Side-chain changes in a minibinder against a VOC domain-containing protein

The binder covers a stretch of β-strands and adjoining loops on its target, a VOC domain-containing protein. This surface mixes exposed backbone and nonpolar patches with acidic and basic side chains. Every statement here about structure or binding comes from computation, and none from experiment.

Target sequence: MSDQTGAAPQGYTTVAPWVVTDDTGAFLDFVTQVFGGEEVSRVRTEDGLIGHGEIRIGDTVVLAFDRRAEWPAMPSLLRVFVPDADLAFSRAVAVGSQIVTPVANDAFGCRGGRVKDPFGNIWWVVGRVEEVSEDEMWKRLQEPTYAEVMRVAQETLDAELGGRAGGRAGGRSSAPIRTTE

Starting binder, 63 residues: GRYRVAGFEIEAPNAKRLPLEQLKQLIFEATQNHGDLVKDERVLDASSPDDIDITDDDVEELD

Predicted starting complex, target first:
Amino acid sequence: MSDQTGAAPQGYTTVAPWVVTDDTGAFLDFVTQVFGGEEVSRVRTEDGLIGHGEIRIGDTVVLAFDRRAEWPAMPSLLRVFVPDADLAFSRAVAVGSQIVTPVANDAFGCRGGRVKDPFGNIWWVVGRVEEVSEDEMWKRLQEPTYAEVMRVAQETLDAELGGRAGGRAGGRSSAPIRTTE
Amino acid sequence: GRYRVAGFEIEAPNAKRLPLEQLKQLIFEATQNHGDLVKDERVLDASSPDDIDITDDDVEELD
């Protein structure tokens, strides 16, 4: 901090992603390969686990560390702005990511989609390709092509995160997680 | 570079040498996540990175 104890240190954001994962080393390698992240460090304790790792993506430092065996899996949802969403997707798939939401141009002037990395985190990968006024955005949301992009984005994320299988009257789910709508 | 200090192994692939103060910060953060296995009293007794009583002489460069 520039001399105040209450502020984040120089180079860090006030809020930072804090990722717990089963293999922090591989997670840091993934971010390097897919998003061009610049790894700051990884700190290994005597038990062989990584207790703290840091990698910079653009203006943000992502923190990561190895999950303790007794903890539940706690994958993250992260949004990342990239210069080229198609390239980032191609790189992500090449190293084992699942496509959750296919790349598309949306009503907001962005091109992107979502991938699930090999560690279970979902990355909302976005490239800003044009500025769109609020009026134009609302007009585009009524157009069938953009409405379909919105529907697909909602349905694919819902399907990946379990959907509303238990939302019927009566309160019980009798079916596996499924796409809504 | 790679370093060993106070029972920790630290890898910083994009820097030849991390300043001592940064090493203390990184060690401190790791203890917050996996503190149960820390045995070095200079780290266990620290309330902040600045309290970690290590010097450049305590740092073993591994590369």

At the outset, the binder's second strand pairs with the target backbone at R42 and R44. Its first helix lies over target V43, G51 and H52, and the following loop reaches target D47, D66 and R68. Each variant is made from, and compared with, the best design so far. All changes are in the binder.

1. Q25R with K39R is favored by the calculation, and both are kept. In the first helix, Q25 has no steady partner, whereas the longer, positive arginine hydrogen-bonds to target Y12 and forms a salt bridge with target E54. In the binder's loop, K39 only grazes target E46, while R39 rests against it and pairs with its charge. Either change could explain the gain.

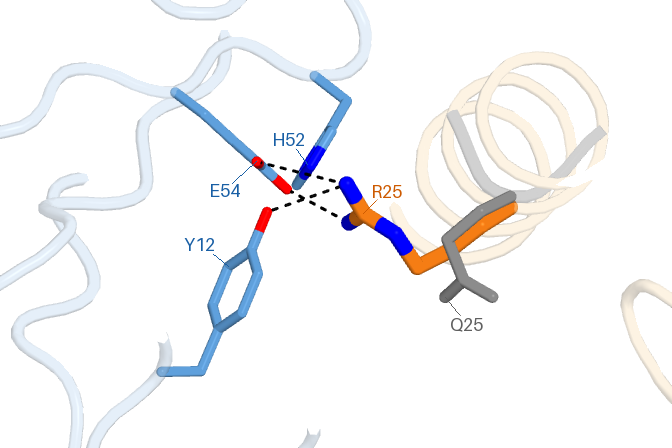
Q25R beside target Y12, H52 and E54, with the old side chain gray, the new one orange and target residues blue. Throughout, dashed lines are the polar contacts of just the one model drawn; the text follows the consensus of the predictions, so the two can differ.

2. With I10N and N33Y, predicted affinity falls sharply, and the pair is dropped. Binder I10, in the pairing strand, had covered target V43, while N33, in the helix, had hydrogen-bonded to the backbone of target G51 and leaned on F65. The variant cannot be placed reliably, so its contacts are unknown. Lost nonpolar contact and crowding by tyrosine are both plausible causes.

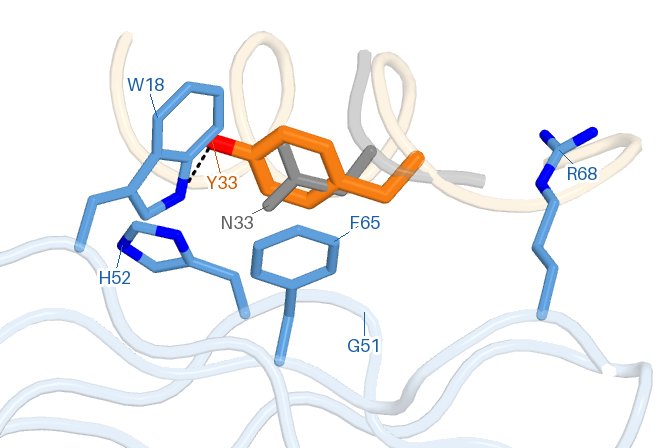
N33Y with target W18, G51, H52, F65 and R68.

3. G7M, F8V and Q22E together leave predicted affinity essentially unchanged and are not retained. Binder M7 gains contact with target E46, V8 meets target V43 and T45 as phenylalanine did, and position 22 still only brushes target V40. Binder E11 loses its packing against target R42. A smaller nonpolar residue seems tolerable at position 8, though opposing effects could cancel.

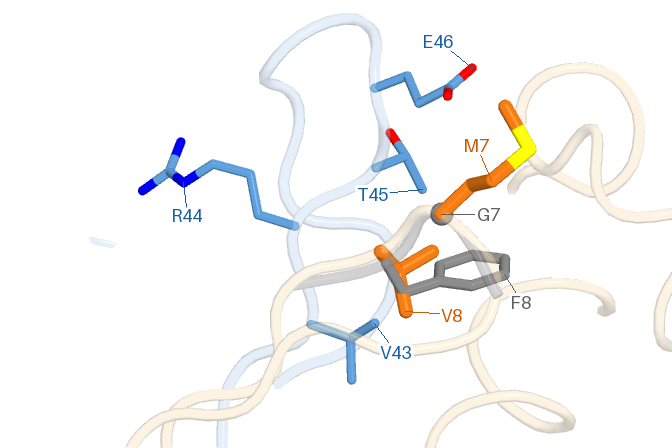
F8V and G7M with target V43, R44, T45 and E46.

4. The reversion R39K makes little difference to the calculation, so arginine stays. Lysine gives up the salt bridge and most of the contact with target E46. That pairing therefore appears to add little, which points to Q25R as the main source of the gain in variant 1.

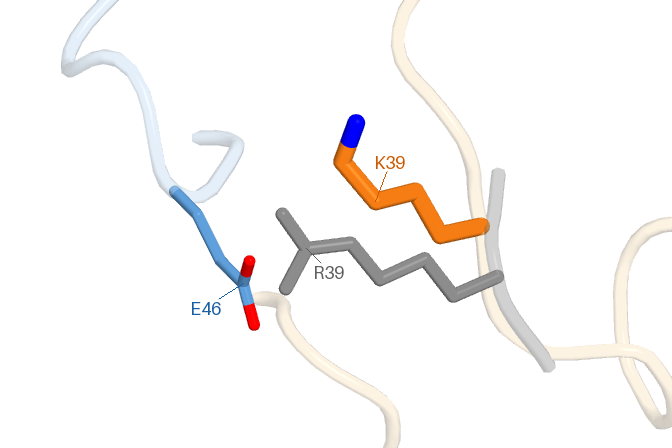
R39K next to target E46.

5. G35P raises predicted affinity greatly and joins the best design so far. The proline, in the loop after the helix, makes only glancing contact with target R68, but its neighbors shift. Binder L37 gains target T45 and L49, and the backbone of N33 hydrogen-bonds to target R68. Meanwhile, binder H34 leaves target L49 and G51, and D36 loses its salt bridge to target R68. Proline restricts a backbone that glycine leaves flexible, so it probably holds the loop in a better-fitting shape.

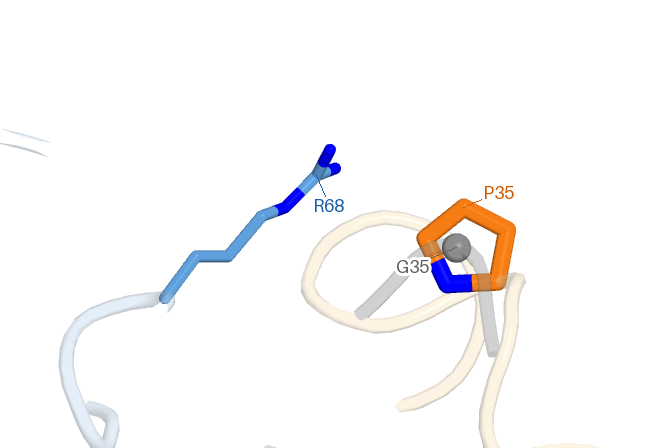
G35P near target R68.

6. The calculation disfavors E9Q with E29R, and neither is kept. Binder Q9 preserves the backbone hydrogen bond to target R44, and R29 lies against target H52 as glutamate did. These contacts do not explain the decline, although losing negative charge near the target's arginines may contribute.

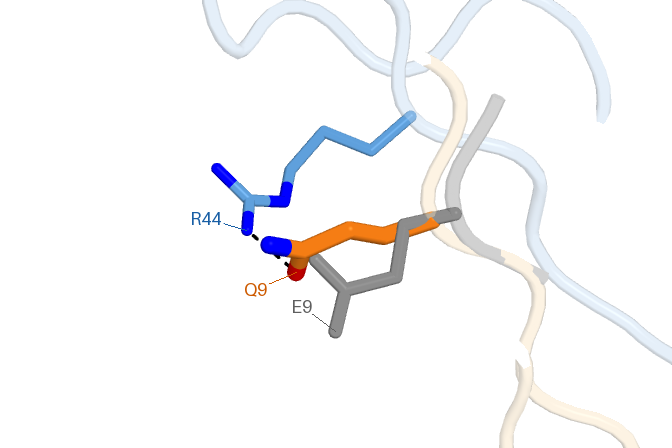
E9Q alongside target R44.

7. E11D, P13K and R39V are strongly disfavored by the calculation and are discarded. Previously, binder E11 paired with the backbone of target R42, P13 rested on target E39, and R39 formed salt bridges with target E46 and D47. No trustworthy bound arrangement emerges for the variant. Aspartate is a poor strand former and valine cannot pair charges, but the three effects cannot be separated.

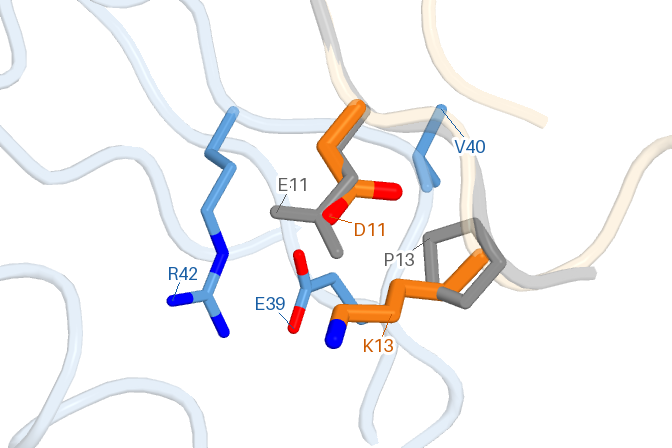
E11D and P13K with target E39, V40 and R42.

8. Predicted affinity falls with P13V and E29Q, which are set aside. Unlike proline, valine has a backbone NH, and binder V13 gains a backbone hydrogen bond with target V40 while still touching target E39. However, binder N14 loses its bond to the backbone of target E39, and E11 its packing against target R42. Binder Q29 stays on target H52. The new bond may not repay the disturbance around it, or the lost charge at 29 may matter.

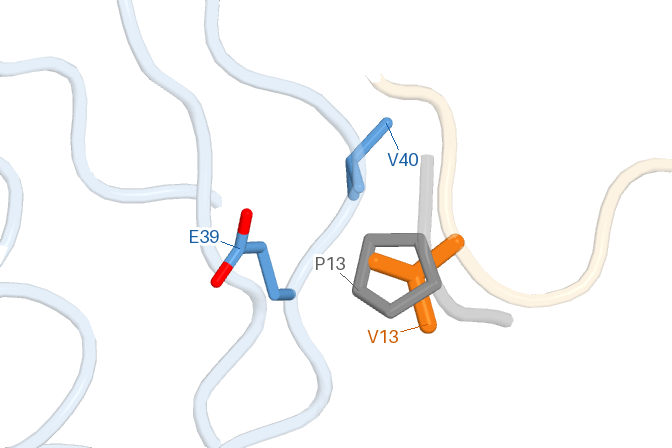
P13V beside target E39 and V40.

9. Q22E, D58E and E61V raise predicted affinity, and all three are carried forward. Helix position 22 loses its faint contact with target V40, while loop position 58 and third-strand position 61 have no steady target partner before or after. Direct contacts offer no explanation; an effect on the binder's own fold is possible.

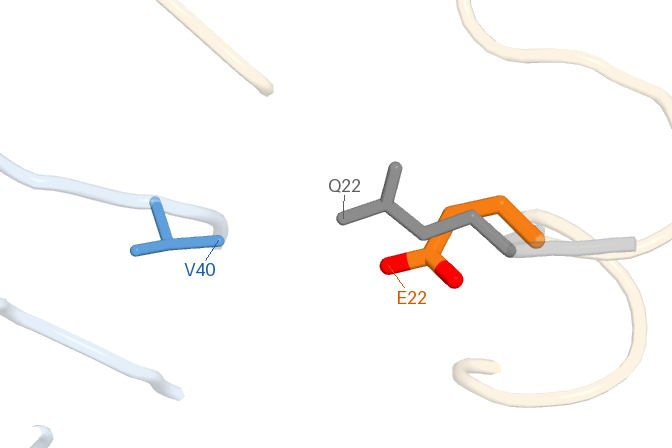
Q22E near target V40.

10. L26E with R39F brings a large fall in predicted affinity and is rejected. In the helix, L26 had nestled against target S41 and V43. Glutamate keeps the V43 contact and hydrogen-bonds to S41, but brings a negative charge close to target E54, which probably repels it. Binder F39 also forfeits the salt bridges to target E46 and D47, so the cost may be shared.

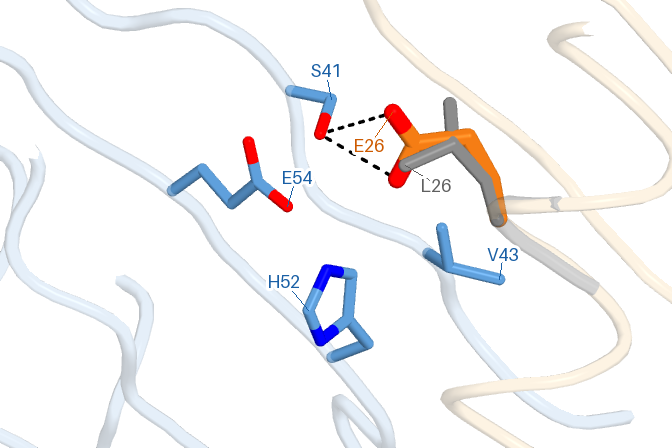
L26E among target S41, V43, H52 and E54.

11. R25T alone is disfavored by the calculation, and arginine remains. Short, neutral threonine loses both the hydrogen bond to target Y12 and the salt bridge to target E54. This single change supports the view that binder R25 contributes directly to predicted binding.

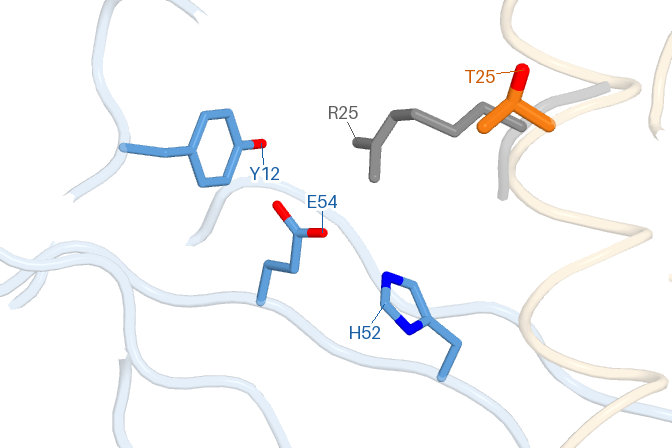
R25T with target Y12, H52 and E54.

12. For Q32S, N33L and L37R, predicted affinity drops steeply, and none is adopted. Binder S32 loses a marginal contact with target R68. Leucine at 33 meets target W18 but gives up the hydrogen bonds to target G51 and R68 and the contact with F65. Binder R37 keeps leucine's neighbors and forms a salt bridge with target D47, while R39 loses its own. Hydrogen bonds from binder G7 to target E46 and from H34 to target D66 also vanish. The new charge pair seems poor compensation for this wider disruption.

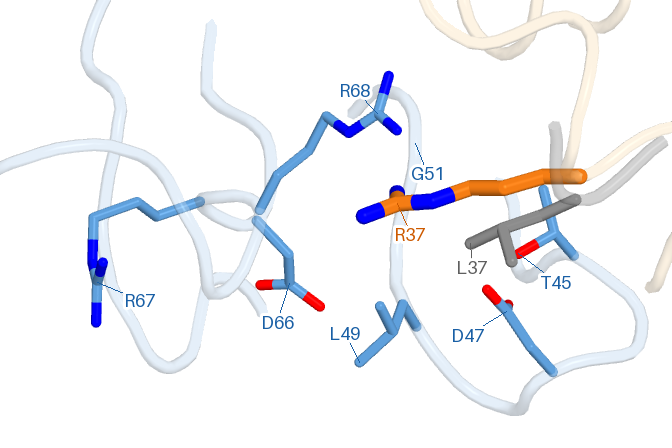
L37R with target T45, D47, L49, G51, D66, R67 and R68.

13. R25Q with E29D lowers predicted affinity and is not kept. Restoring glutamine at 25 removes the links to target Y12 and E54. Binder D29 still touches target H52, but its charge now sits near target E54. Both lost attraction and added repulsion could contribute.

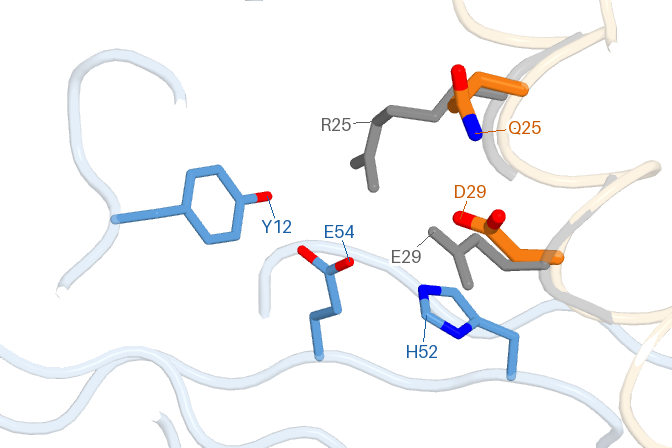
E29D and R25Q with target Y12, H52 and E54.

14. The calculation heavily disfavors F8Y with N33L, so both are dropped. Binder Y8 retains the contacts with target V43 and T45, although L37 loses T45. Binder L33 reaches target W18, F65 and W71 but again lacks the hydrogen bonds to G51 and R68. All three variants replacing N33 fare much worse, suggesting that its small polar side chain matters, though none changes it alone.

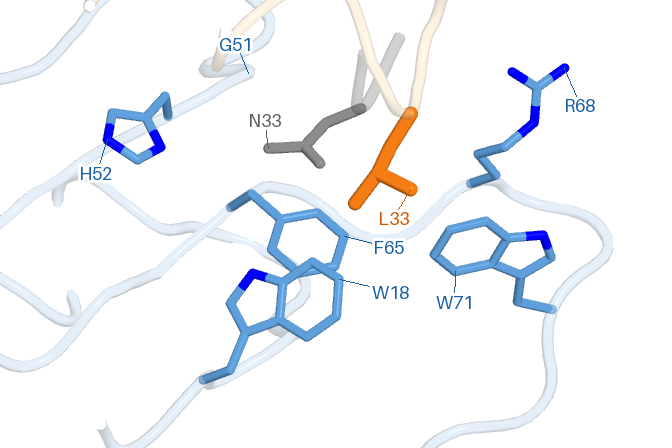
N33L among target W18, G51, H52, F65, R68 and W71.

15. Under E9Q and L26F, predicted affinity falls, and the best design so far stands. Binder Q9 keeps its backbone bond to target R44, and the larger F26 adds target V40 to its contacts with S41 and V43. The contacts show no clear cause. E9Q also features in variant 6, so the ring is not necessarily responsible.

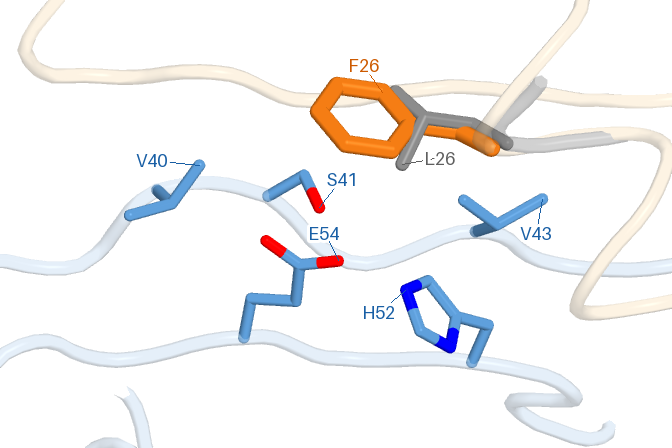
L26F with target V40, S41, V43, H52 and E54.

16. R25M is disfavored by the calculation and is not retained. Methionine is long and flexible but uncharged, and it holds neither target Y12 nor E54. Together with the threonine and glutamine variants, this suggests that the site needs arginine's charged, hydrogen-bonding tip as well as its reach.

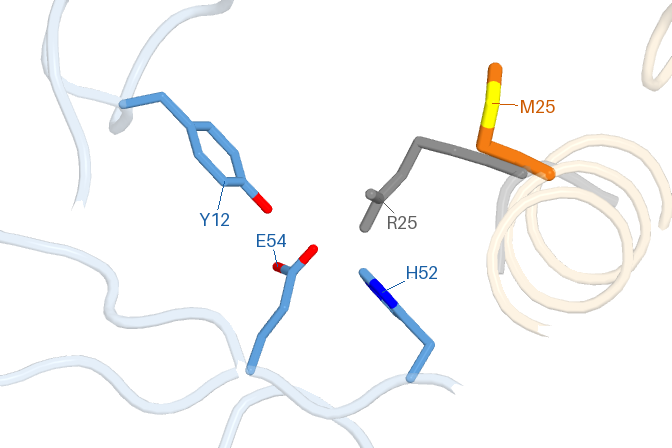
R25M with target Y12, H52 and E54.

The best design overall is variant 9, which carries Q22E, Q25R, G35P, K39R, D58E and E61V. The calculation favors it far above the starting binder and models its interface with confidence.

Final binder: GRYRVAGFEIEAPNAKRLPLEELKRLIFEATQNHPDLVRDERVLDASSPDDIDITDDEVEVLD

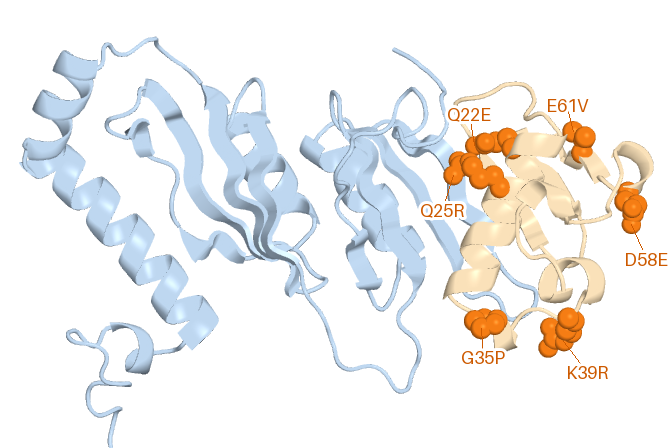
The final complex, with the target pale blue, the binder pale orange and side chains that differ from the start as orange spheres.

On this target, the predictions favor a binder strand that pairs with the backbone of target R42, R44 and E46, and nonpolar side chains at binder 8, 10, 26 and 30 around target V43. The clearest preferences are arginine at binder 25, facing target Y12 and E54, and proline at 35, which appears to settle L37 against target T45 and L49. Evidence from combined changes also favors asparagine at 33, bonded to the backbone of target G51, and keeping binder E9, E11, P13 and E29. At binder 39, near target E46 and D47, arginine and lysine perform alike where compared. The predictions argue against neutral replacements at 25 and, less directly, against new negative charge close to target E54 or trading the hydrogen bonds at 33 for nonpolar bulk.